The patch of the target that this binder covers is a mix of two characters. One part is greasy, built from leucine, tyrosine and tryptophan side chains. Beside it runs a more polar stretch with a glutamate, a histidine and a glutamine. Most of the patch lies on helices, with loops filling in the edges.

The target is an RNase H family protein from Solanum, and the sequence used may be only one domain of it. The binder is a nanobody, a single antibody domain that usually grips its target through three loops, CDR1 to CDR3, carried on a framework. Everything below, poses and outcomes alike, is a structure prediction model's output, with no experiment behind it yet.

Target sequence: MEVMKNFTESQDKRIGSSIEKMGDRDRSDVRGQVYSILESPVFELYTTEQRIKAAMILCKDDKKMELFLRMGEHDRQTMMWMAVHDKL

Starting nanobody: QVQLQESGGGLVQAGGSLRLSCAASGITISGNLLAWYRQTPGKQRERIAIIITVEMTVYVDSVKGRFTISRDDAKNTMYLQMNSLIPEDTAVYYCNLISSRGGGDEEFWGRGTQVTVSS

The two are predicted to dock like this:
């Protein structure tokens, strides 16, 4: 029982520490992934100016970036439209 | 079984108008992403308009101001109103539905309808 409790506590600390210590390099990688999606054919109907505007809005907020990376296309199109139209 | 069925294509003079319809069966369009694509011979199929909700639409520059995508969720049907048609609009037009249910995107296509714009 003591060994299993210590293992579970170790796993919990690693998960919590990873979330709390998201570093500048990890944020840079996440921003790169967001921009890569915005440059993909999924958003070919938008202009470069619109894609950059959306990138700047999304990349200011770690939570928005995390959500965007987990979304399917319907929700990504919704979030992009809202960013471009100043409703995000 | 999901089916998308386009109608309303045909031959029209330049400057004229057509209204395309896409009726869906086996799936409810409400809450799903809908799009129109077109394809000319020798070219890749291109997305020309999307509709997320009745108010959230996006168009390729070449059709802005001339084409209007719309949806009637009660009739389970999407539309493309095509005005001020030019010969360059000649193509096969396809409706497209993307469903995000089940944790991933699933894409459905219609069979296409021919639009021919004469000079």
């Amino acid at each position: 029982m003591e060994v299993m409790k210590n293992f579970t506590e170790s796993q919990d600390k690693r998960i919590g520490s990873s979330i709390e210590k998201m570093g500048d390099r990890d944020r840079s990688d996440v921003r790169g992934q967001v921009y890569s999606i915005l440059e993909s054919p999924v958003f070919e109907l938008y202009t470069t100016e619109q894609r950059i505007k959306a990138a700047m809005i999304l990349c200011k907020d770690d939570k928005k970036m995390e959500l965007f990376l987990r979304m399917g296309e319907h929700d990504r199109q919704t979030m992009m439209w809202m960013a471009v139209h100043d409703k995000l | 079984q999901v089916q998308l069925q386009e109608s309303g294509g045909g031959l029209v003079q330049a400057g004229g108008s057509l209204r395309l319809s896409c009726a869906a069966s086996g799936i409810t369009i409400s809450g799903n992403l809908l799009a129109w694509y077109r394809q000319t011979p020798g070219k890749q199929r291109e997305r020309i308009a999307i509709i997320i909700t009745v108010e959230m639409t996006v168009y390729v520059d070449s059709v802005k101001g001339r084409f209007t995508i719309s949806r009637d969720d009660a009739k389970n049907t999407m539309y493309l109103q095509m005005n001020s048609l030019i010969p360059e609009d000649t193509a096969v037009y396809y409706c497209n539905l993307i469903s995000s249910r089940g944790g991933g995107d699933e894409e459905f296509w219609g069979r296409g309808t021919q639009v021919t714009v004469s000079s």

Residues are numbered sequentially along each chain. On the target, L45, Y46, T78 and W81 form the greasy part, while E73, H74 and Q77 form the polar stretch. On the binder, CDR2 covers the first with I50, I52, M56 and V58, and the backbone of T57 hydrogen-bonds to W81. L33 in CDR1 packs against E73, H74 and Q77. In CDR3, I98 packs against E73, and D105 sits by G72 and E73. Framework residue R47 forms a salt bridge with E73. This starting design is the first parent, and each candidate is compared with the best design so far.

## Candidate 1: I98->S + G102->D

What happens when CDR3 swaps a greasy residue for a small polar one and gains an acid at a glycine? Predicted binding is reduced, and the parent stays. I98 packs against the target's E73, whereas S98 only grazes it. Position 102 has no steady contact in either design. Losses spread further: L33 leaves H74, R47 drops its salt bridge with E73, and D105 leaves G72. Serine's smaller side chain probably offers too little surface here, though the pair was tested together.

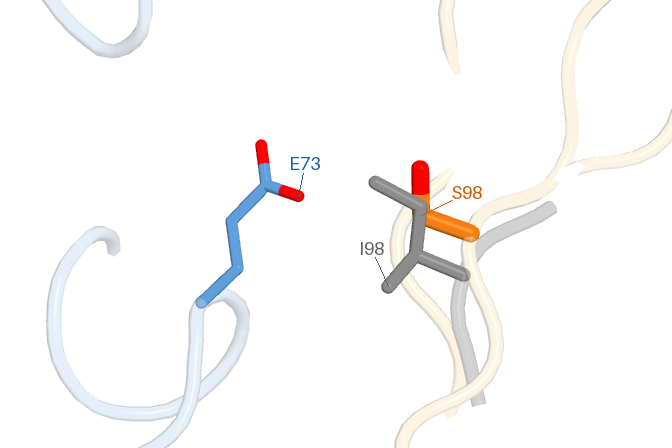
Close-up of I98->S beside target residue E73, with the old side chain in gray, the new one in orange and the target in blue. Only one of the repeated predictions is pictured each time, with dashes for its possible hydrogen bonds; only those that persist from model to model count as bonds in the text.

## Candidate 2: S100->D + D105->H

Can CDR3 trade its acid at 105 for a histidine while taking on a new acid at 100? Predicted binding falls sharply, so the parent is kept. In the parent, S100 lightly touches the target's E73 and H74. D105 packs on G72 and hydrogen-bonds to the backbone of E73, although its negative charge lies close to that glutamate's own. The model finds no reliable placement for the candidate, so its new contacts can't be read. One acid leaves E73's neighborhood as another arrives, and the two effects can't be separated.

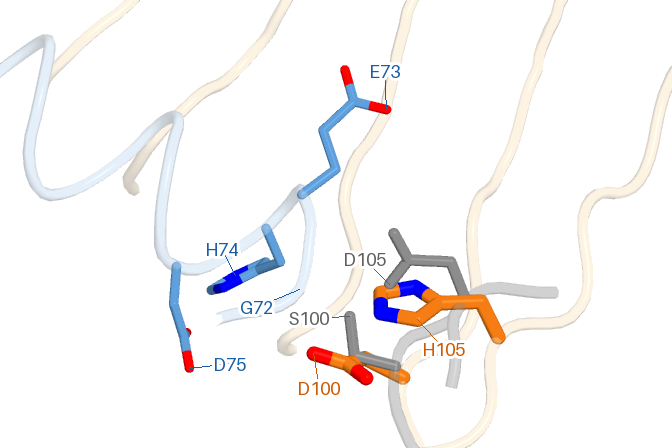
Close-up of S100->D and D105->H, laid onto the parent's pose, near target residues G72, E73, H74 and D75.

## Candidate 3: G31->Q + T57->M

Is there room for longer side chains at G31 in CDR1 and T57 in CDR2? With both in place, predicted binding is strongly reduced, and the parent carries on. G31 has only a light touch on the target's H74, while T57 offers a backbone hydrogen bond to W81. The candidate's own pose is too uncertain to show what replaces them. Both newcomers are bulkier than what they replace, which may be the trouble, but neither was tried alone.

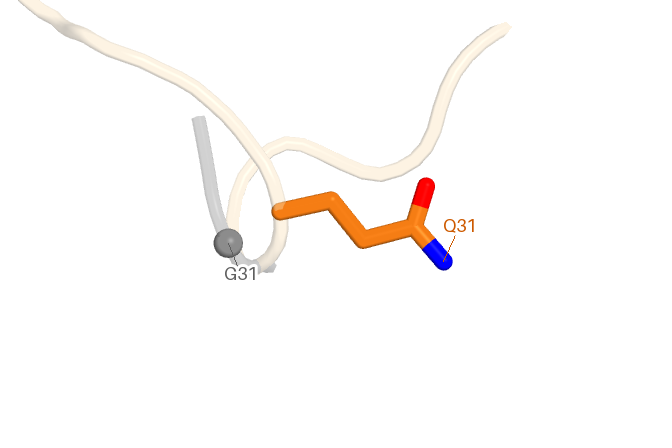
Close-up of G31->Q, laid onto the parent's pose, with no target residue close enough to be drawn.

## Candidate 4: T57->A + S100->D

Does a smaller residue at T57 sit well alongside an acid at S100? Again there is a large drop in predicted binding, and the parent is unchanged. The contacts at stake are the backbone hydrogen bond from T57 to the target's W81 and the light touch of S100 on E73 and H74. Neither can be followed into the candidate, whose placement is unreliable. D100 would bring a second negative charge near E73, alongside D105, and that repulsion is a plausible contributor.

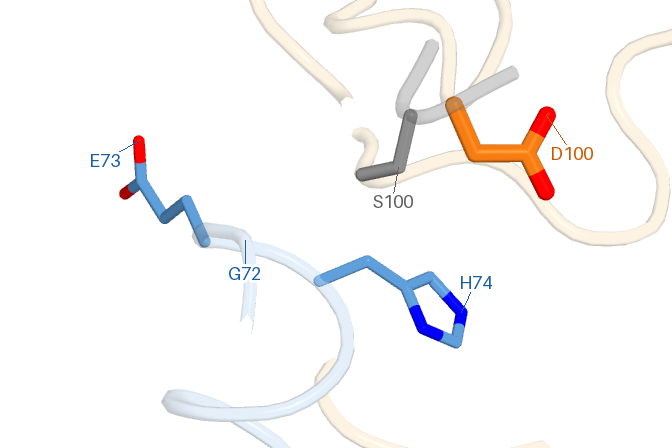
Close-up of S100->D, laid onto the parent's pose, near target residues G72, E73 and H74.

## Candidate 5: G31->D + I52->L

How much does it matter to exchange isoleucine for its close relative leucine at I52 in CDR2, with an aspartate at G31? Predicted binding is greatly reduced, and the parent holds its place. I52 packs on the target's H74, Q77 and T78, and G31 brushes H74. The model can't settle on a pose for the candidate. Leucine is as greasy as isoleucine and the same size, so the contacts alone don't explain the result, nor show which substitution matters more.

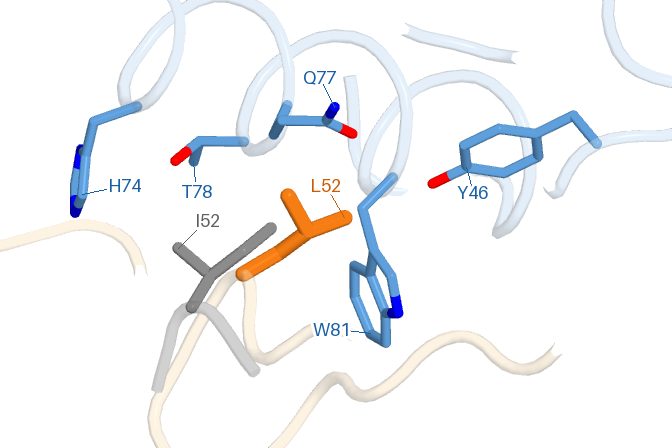
Close-up of I52->L, laid onto the parent's pose, near target residues Y46, H74, Q77, T78 and W81.

## Candidate 6: N32->R + S100->P

What do a long, positively charged arginine at N32 in CDR1 and a proline at S100 in CDR3 do together? They leave predicted binding reduced, and the parent remains. R32 touches the target's H74 as lightly as N32 does, so its added length buys no firmer contact. P100 keeps a slight touch on H74 but loses the one on E73. Nearby, L33 no longer packs on E73, nor I52 on H74. These losses fit the result without showing which substitution causes them.

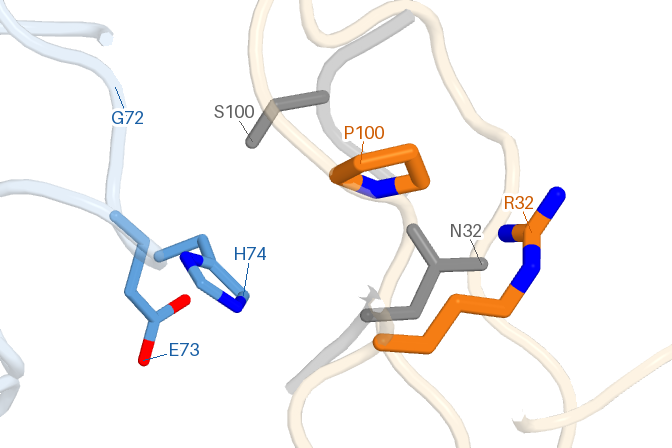
Close-up of N32->R and S100->P near target residues G72, E73 and H74.

## Candidate 7: L33->T + D105->Q

Would the polar stretch of the target prefer a threonine at L33 and an uncharged glutamine at D105? Predicted binding is improved, and this candidate becomes the new parent. L33 only packs on E73, H74 and Q77. T33 stays against Q77 and hydrogen-bonds to H74, through its backbone as well. Q105 merely grazes E73, but the acid's like charge is gone, which probably helps. R47 exchanges its salt bridge with E73 for packing on E44, and I52 shifts from H74 to W81. Credit belongs to the pair.

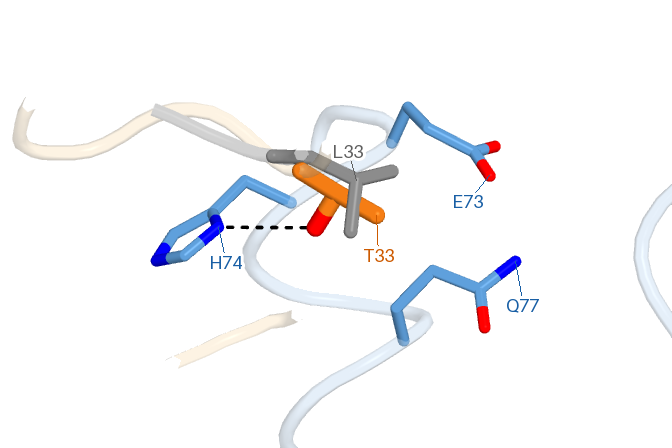
Close-up of L33->T near target residues E73, H74 and Q77.

## Candidate 8: N32->P + T57->S

Can the new parent take a proline at N32, next to T33, and a serine at T57? Predicted binding drops heavily, so the parent with T33 and Q105 stays. P32 touches the target's H74 lightly, as N32 does. S57, however, only grazes W81, without the backbone hydrogen bond T57 makes. T33 loses its hydrogen bonds to H74 and its packing on Q77, while G31 and I52 pick up new contacts with H74. Serine keeps threonine's hydroxyl, so polarity doesn't explain the fall; the lost contacts fit it better.

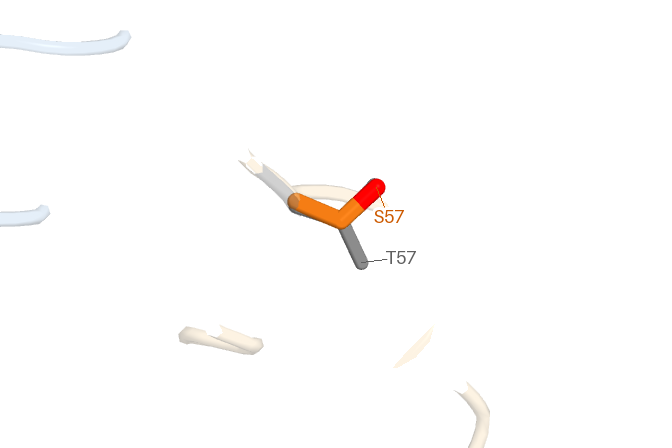
Close-up of T57->S, with no target residue close enough to be drawn.

## Candidate 9: I52->A + Y59->W

What if CDR2 loses bulk at I52 and gains it at Y59? The outcome is a large reduction in predicted binding, and the parent is retained. I52 packs on the target's Q77, T78 and W81, while Y59 has a marginal contact with L45. No dependable pose emerges for the candidate. Alanine is much smaller than isoleucine and probably can't cover the same surface, though the tryptophan may share the blame.

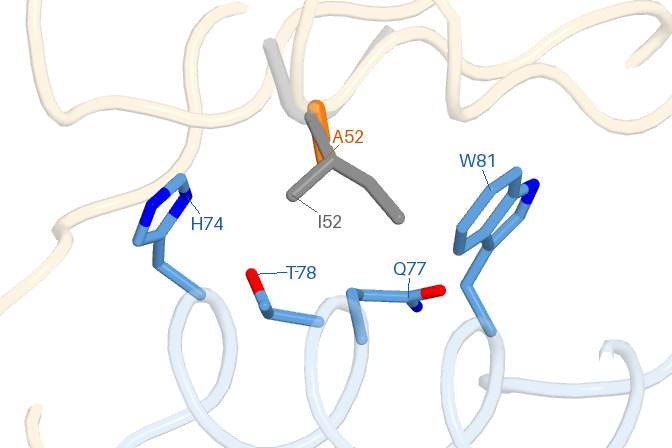
Close-up of I52->A near target residues H74, Q77, T78 and W81.

## Candidate 10: G31->M + Q105->L

Do greasy side chains at G31 and Q105 find something to hold? Predicted binding is reduced, and the parent goes forward unchanged. M31 only brushes the target's H74, just as G31 does. L105 actually packs on E73, where Q105 has just a light touch. More contact is therefore not the same as better contact: a greasy leucine is a poor partner for a charged glutamate, which may be part of the reason.

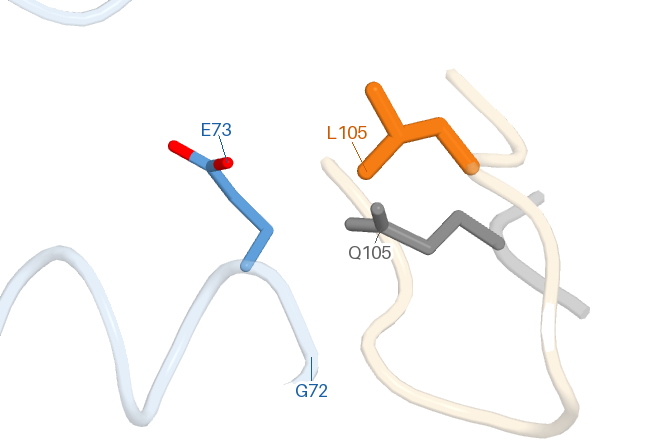
Close-up of Q105->L near target residues G72 and E73.

## Candidate 11: E55->Q + M56->F

Could an aromatic ring at M56 suit the target's tryptophan, with the charge at E55 removed? Predicted binding is far lower, and the parent keeps its role. M56 packs on T78 and W81, and E55 barely reaches W81. The candidate's placement is too unsure to tell what F56 does. Phenylalanine is greasy too, so greasiness alone evidently isn't enough for this pair, and the contacts don't say why.

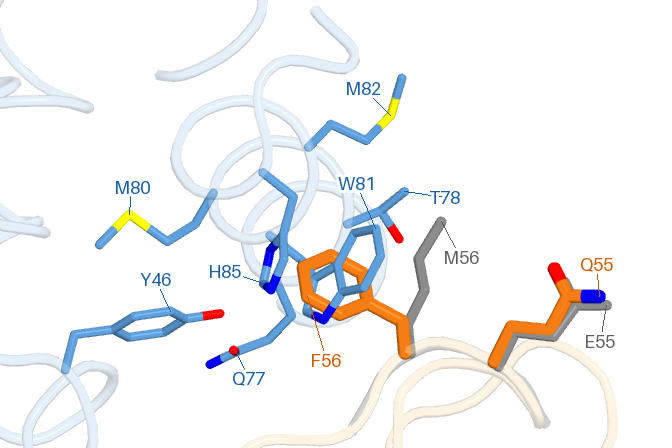
Close-up of E55->Q and M56->F, laid onto the parent's pose, near target residues Y46, Q77, T78, M80, W81, M82 and H85.

## Candidate 12: T33->I + V58->L

Does position 33 do as well with a greasy isoleucine, paired with a slightly larger leucine at V58? Together they cut predicted binding severely, and T33 and V58 stay in the parent. T33 hydrogen-bonds to the target's H74 and packs on Q77, and V58 packs on L45 and Y46. The model no longer commits to a pose. Isoleucine's side chain can't hydrogen-bond, a likely handicap beside H74, but the effect of V58->L isn't isolated.

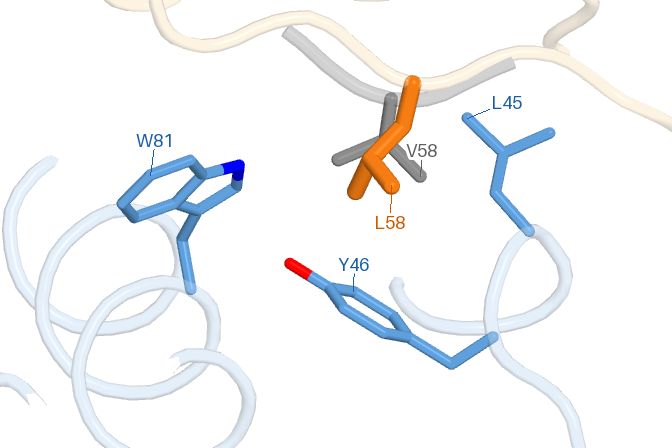
Close-up of V58->L near target residues L45, Y46 and W81.

## Candidate 13: M56->N + Q105->N

How does a short polar asparagine fare at both M56 and Q105? Poorly: predicted binding is sharply reduced, and the parent is untouched. M56 lies against the target's T78 and W81, while Q105 has only a faint contact with E73. Neither can be traced in the candidate, which lacks a trustworthy pose. Asparagine is more polar than methionine and probably a weaker match for W81.

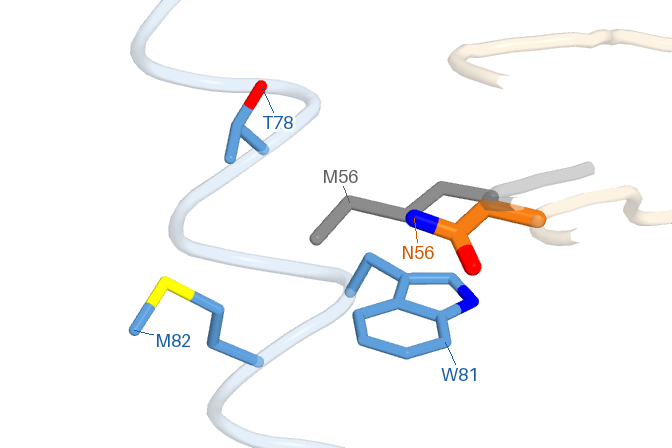
Close-up of M56->N near target residues T78, W81 and M82.

## Candidate 14: I52->R + T57->R

Will CDR2 accept two arginines, at I52 and T57? Predicted binding is strongly diminished, so the parent persists. I52 packs on the target's Q77, T78 and W81, and the backbone of T57 hydrogen-bonds to W81. With the candidate, the model gives no secure arrangement. Two long, positively charged side chains probably sit badly where a greasy one was packed, though the share of each is unknown.

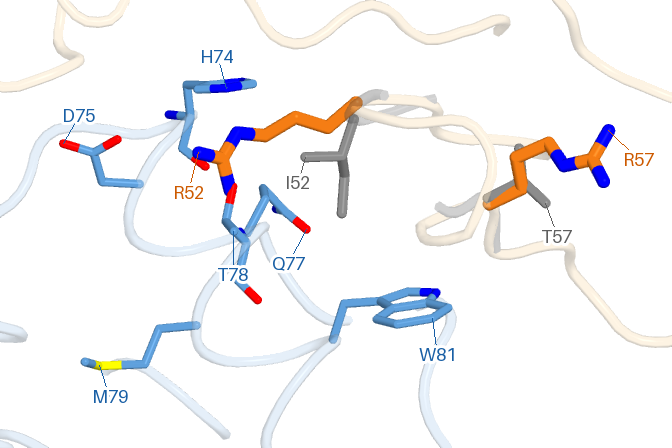
Close-up of I52->R and T57->R, laid onto the parent's pose, near target residues H74, D75, Q77, T78, M79 and W81.

## Candidate 15: I50->A + I52->S

Can CDR2 do with less bulk at both I50 and I52? This pair lowers predicted binding by a wide margin, and both isoleucines remain in the parent. I50 packs on the target's L45, and I52 on Q77, T78 and W81. The candidate's pose is not reliable enough to compare. Both replacements are much smaller, so a loss of greasy surface is the likely explanation.

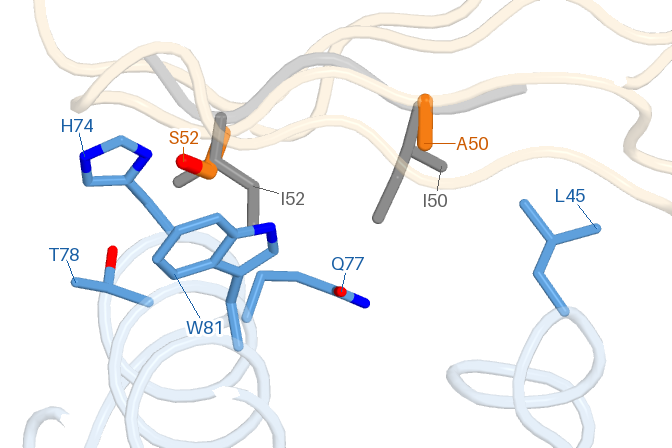
Close-up of I50->A and I52->S, laid onto the parent's pose, near target residues L45, H74, Q77, T78 and W81.

## Candidate 16: G31->T + I50->K

What becomes of the contact with L45 when I50 turns into a lysine, and G31 into a threonine? Predicted binding is much reduced, and the parent is still the one to beat. I50 packs on the target's L45, and G31 barely meets H74. The candidate's placement is too doubtful to show any substitute contacts. A positive charge facing a greasy leucine is a probable mismatch, with G31->T a possible second factor.

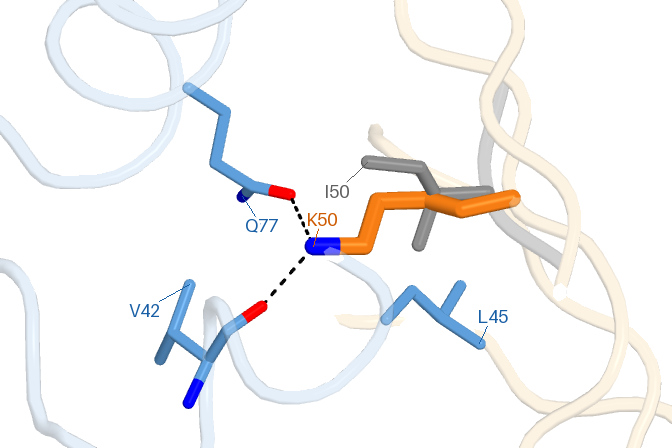
Close-up of I50->K near target residues V42, L45 and Q77.

## Candidate 17: G31->N + I52->Y

Might a tyrosine at I52 make more of the target's W81, with an asparagine at G31? Predicted binding is markedly reduced, and the parent is left as it is. I52 packs on Q77, T78 and W81, and G31 has its usual faint touch on H74. The model offers no firm pose for the pair. Tyrosine is larger than isoleucine and may not fit the same space, but G31->N changed at the same time.

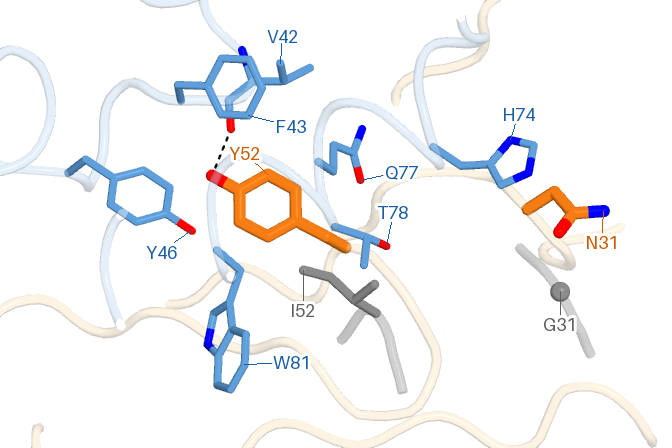
Close-up of G31->N and I52->Y near target residues V42, F43, Y46, H74, Q77, T78 and W81.

## Candidate 18: Y59->F + Q105->H

What does a histidine at Q105 do, alongside a phenylalanine at Y59? Predicted binding is improved, and this candidate takes over as the parent. F59 touches the target's L45 as lightly as Y59 does. Position 105 changes far more: Q105 grazes E73, whereas H105 hydrogen-bonds to E73 and to the backbone of M71, and packs on G72, E73 and R76. G104 also gains a backbone-to-backbone hydrogen bond with E73. Histidine's polar ring probably suits this mixed spot, though Y59->F wasn't tested separately.

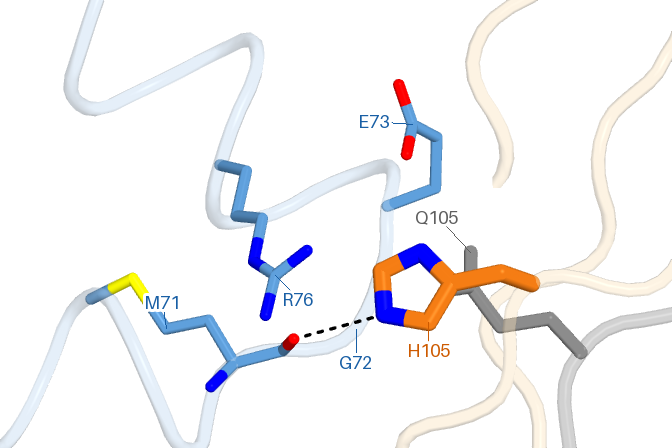
Close-up of Q105->H near target residues M71, G72, E73 and R76.

## Candidate 19: G103->L + G104->D

Can the two glycines just before H105 carry side chains, a leucine and an aspartate? Predicted binding is reduced, and the parent with F59 and H105 stands. L103 shifts its light contact from the target's M71 and G72 to L69. D104 loses the backbone hydrogen bond with E73 that G104 makes. H105 gives up its hydrogen bond to the backbone of M71 and its packing on G72, and R47 its backbone hydrogen bond to E44. The added bulk probably disturbs the loop.

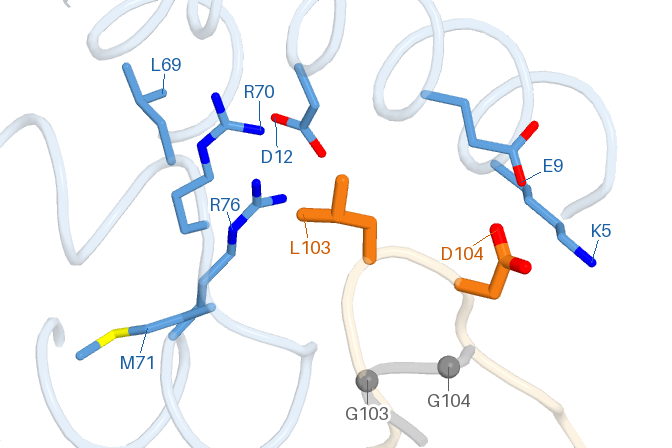
Close-up of G103->L and G104->D, with the old binder laid onto the new pose, near target residues K5, E9, D12, L69, R70, M71 and R76.

## The best design

The best design overall is candidate 18, which differs from the start by L33->T, Y59->F and D105->H. Its predicted binding is better than the starting design's, and its modelled interface is confident.

Final nanobody: QVQLQESGGGLVQAGGSLRLSCAASGITISGNTLAWYRQTPGKQRERIAIIITVEMTVFVDSVKGRFTISRDDAKNTMYLQMNSLIPEDTAVYYCNLISSRGGGHEEFWGRGTQVTVSS

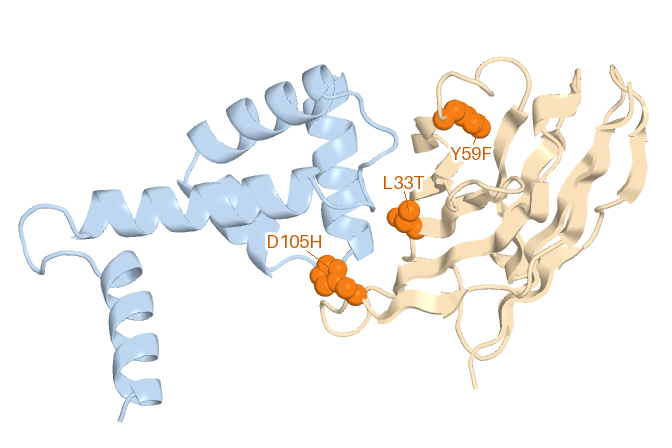
The whole final complex, with the target in pale blue, the binder in pale orange and the side chains that differ from the start as orange spheres.

## What this target wants from a binder

For the greasy patch around L45, Y46, T78 and W81, the predictions favor keeping CDR2's I50, I52, M56 and V58. Every replacement tried there, whether smaller, larger, polar or charged, came with a large loss, though always alongside a second substitution. T57 is best left alone too, since its backbone hydrogen bond to W81 features in the final design and all four replacements accompanied large drops.

Along the polar stretch, position 33 favors a small side chain that can hydrogen-bond to H74, as threonine does. Near E73, position 105 seems to want a polar side chain without a negative charge. Histidine makes the richest contacts, but it succeeded only in the later parent, not when paired with S100->D. I98 appears worth keeping for its packing on E73.

The predictions also advise against an acid at position 100, side chains on G103 and G104, and anything larger than glycine at G31, where all five replacements sat in losing pairs. Since every candidate carried two substitutions, these remain leanings rather than proven rules.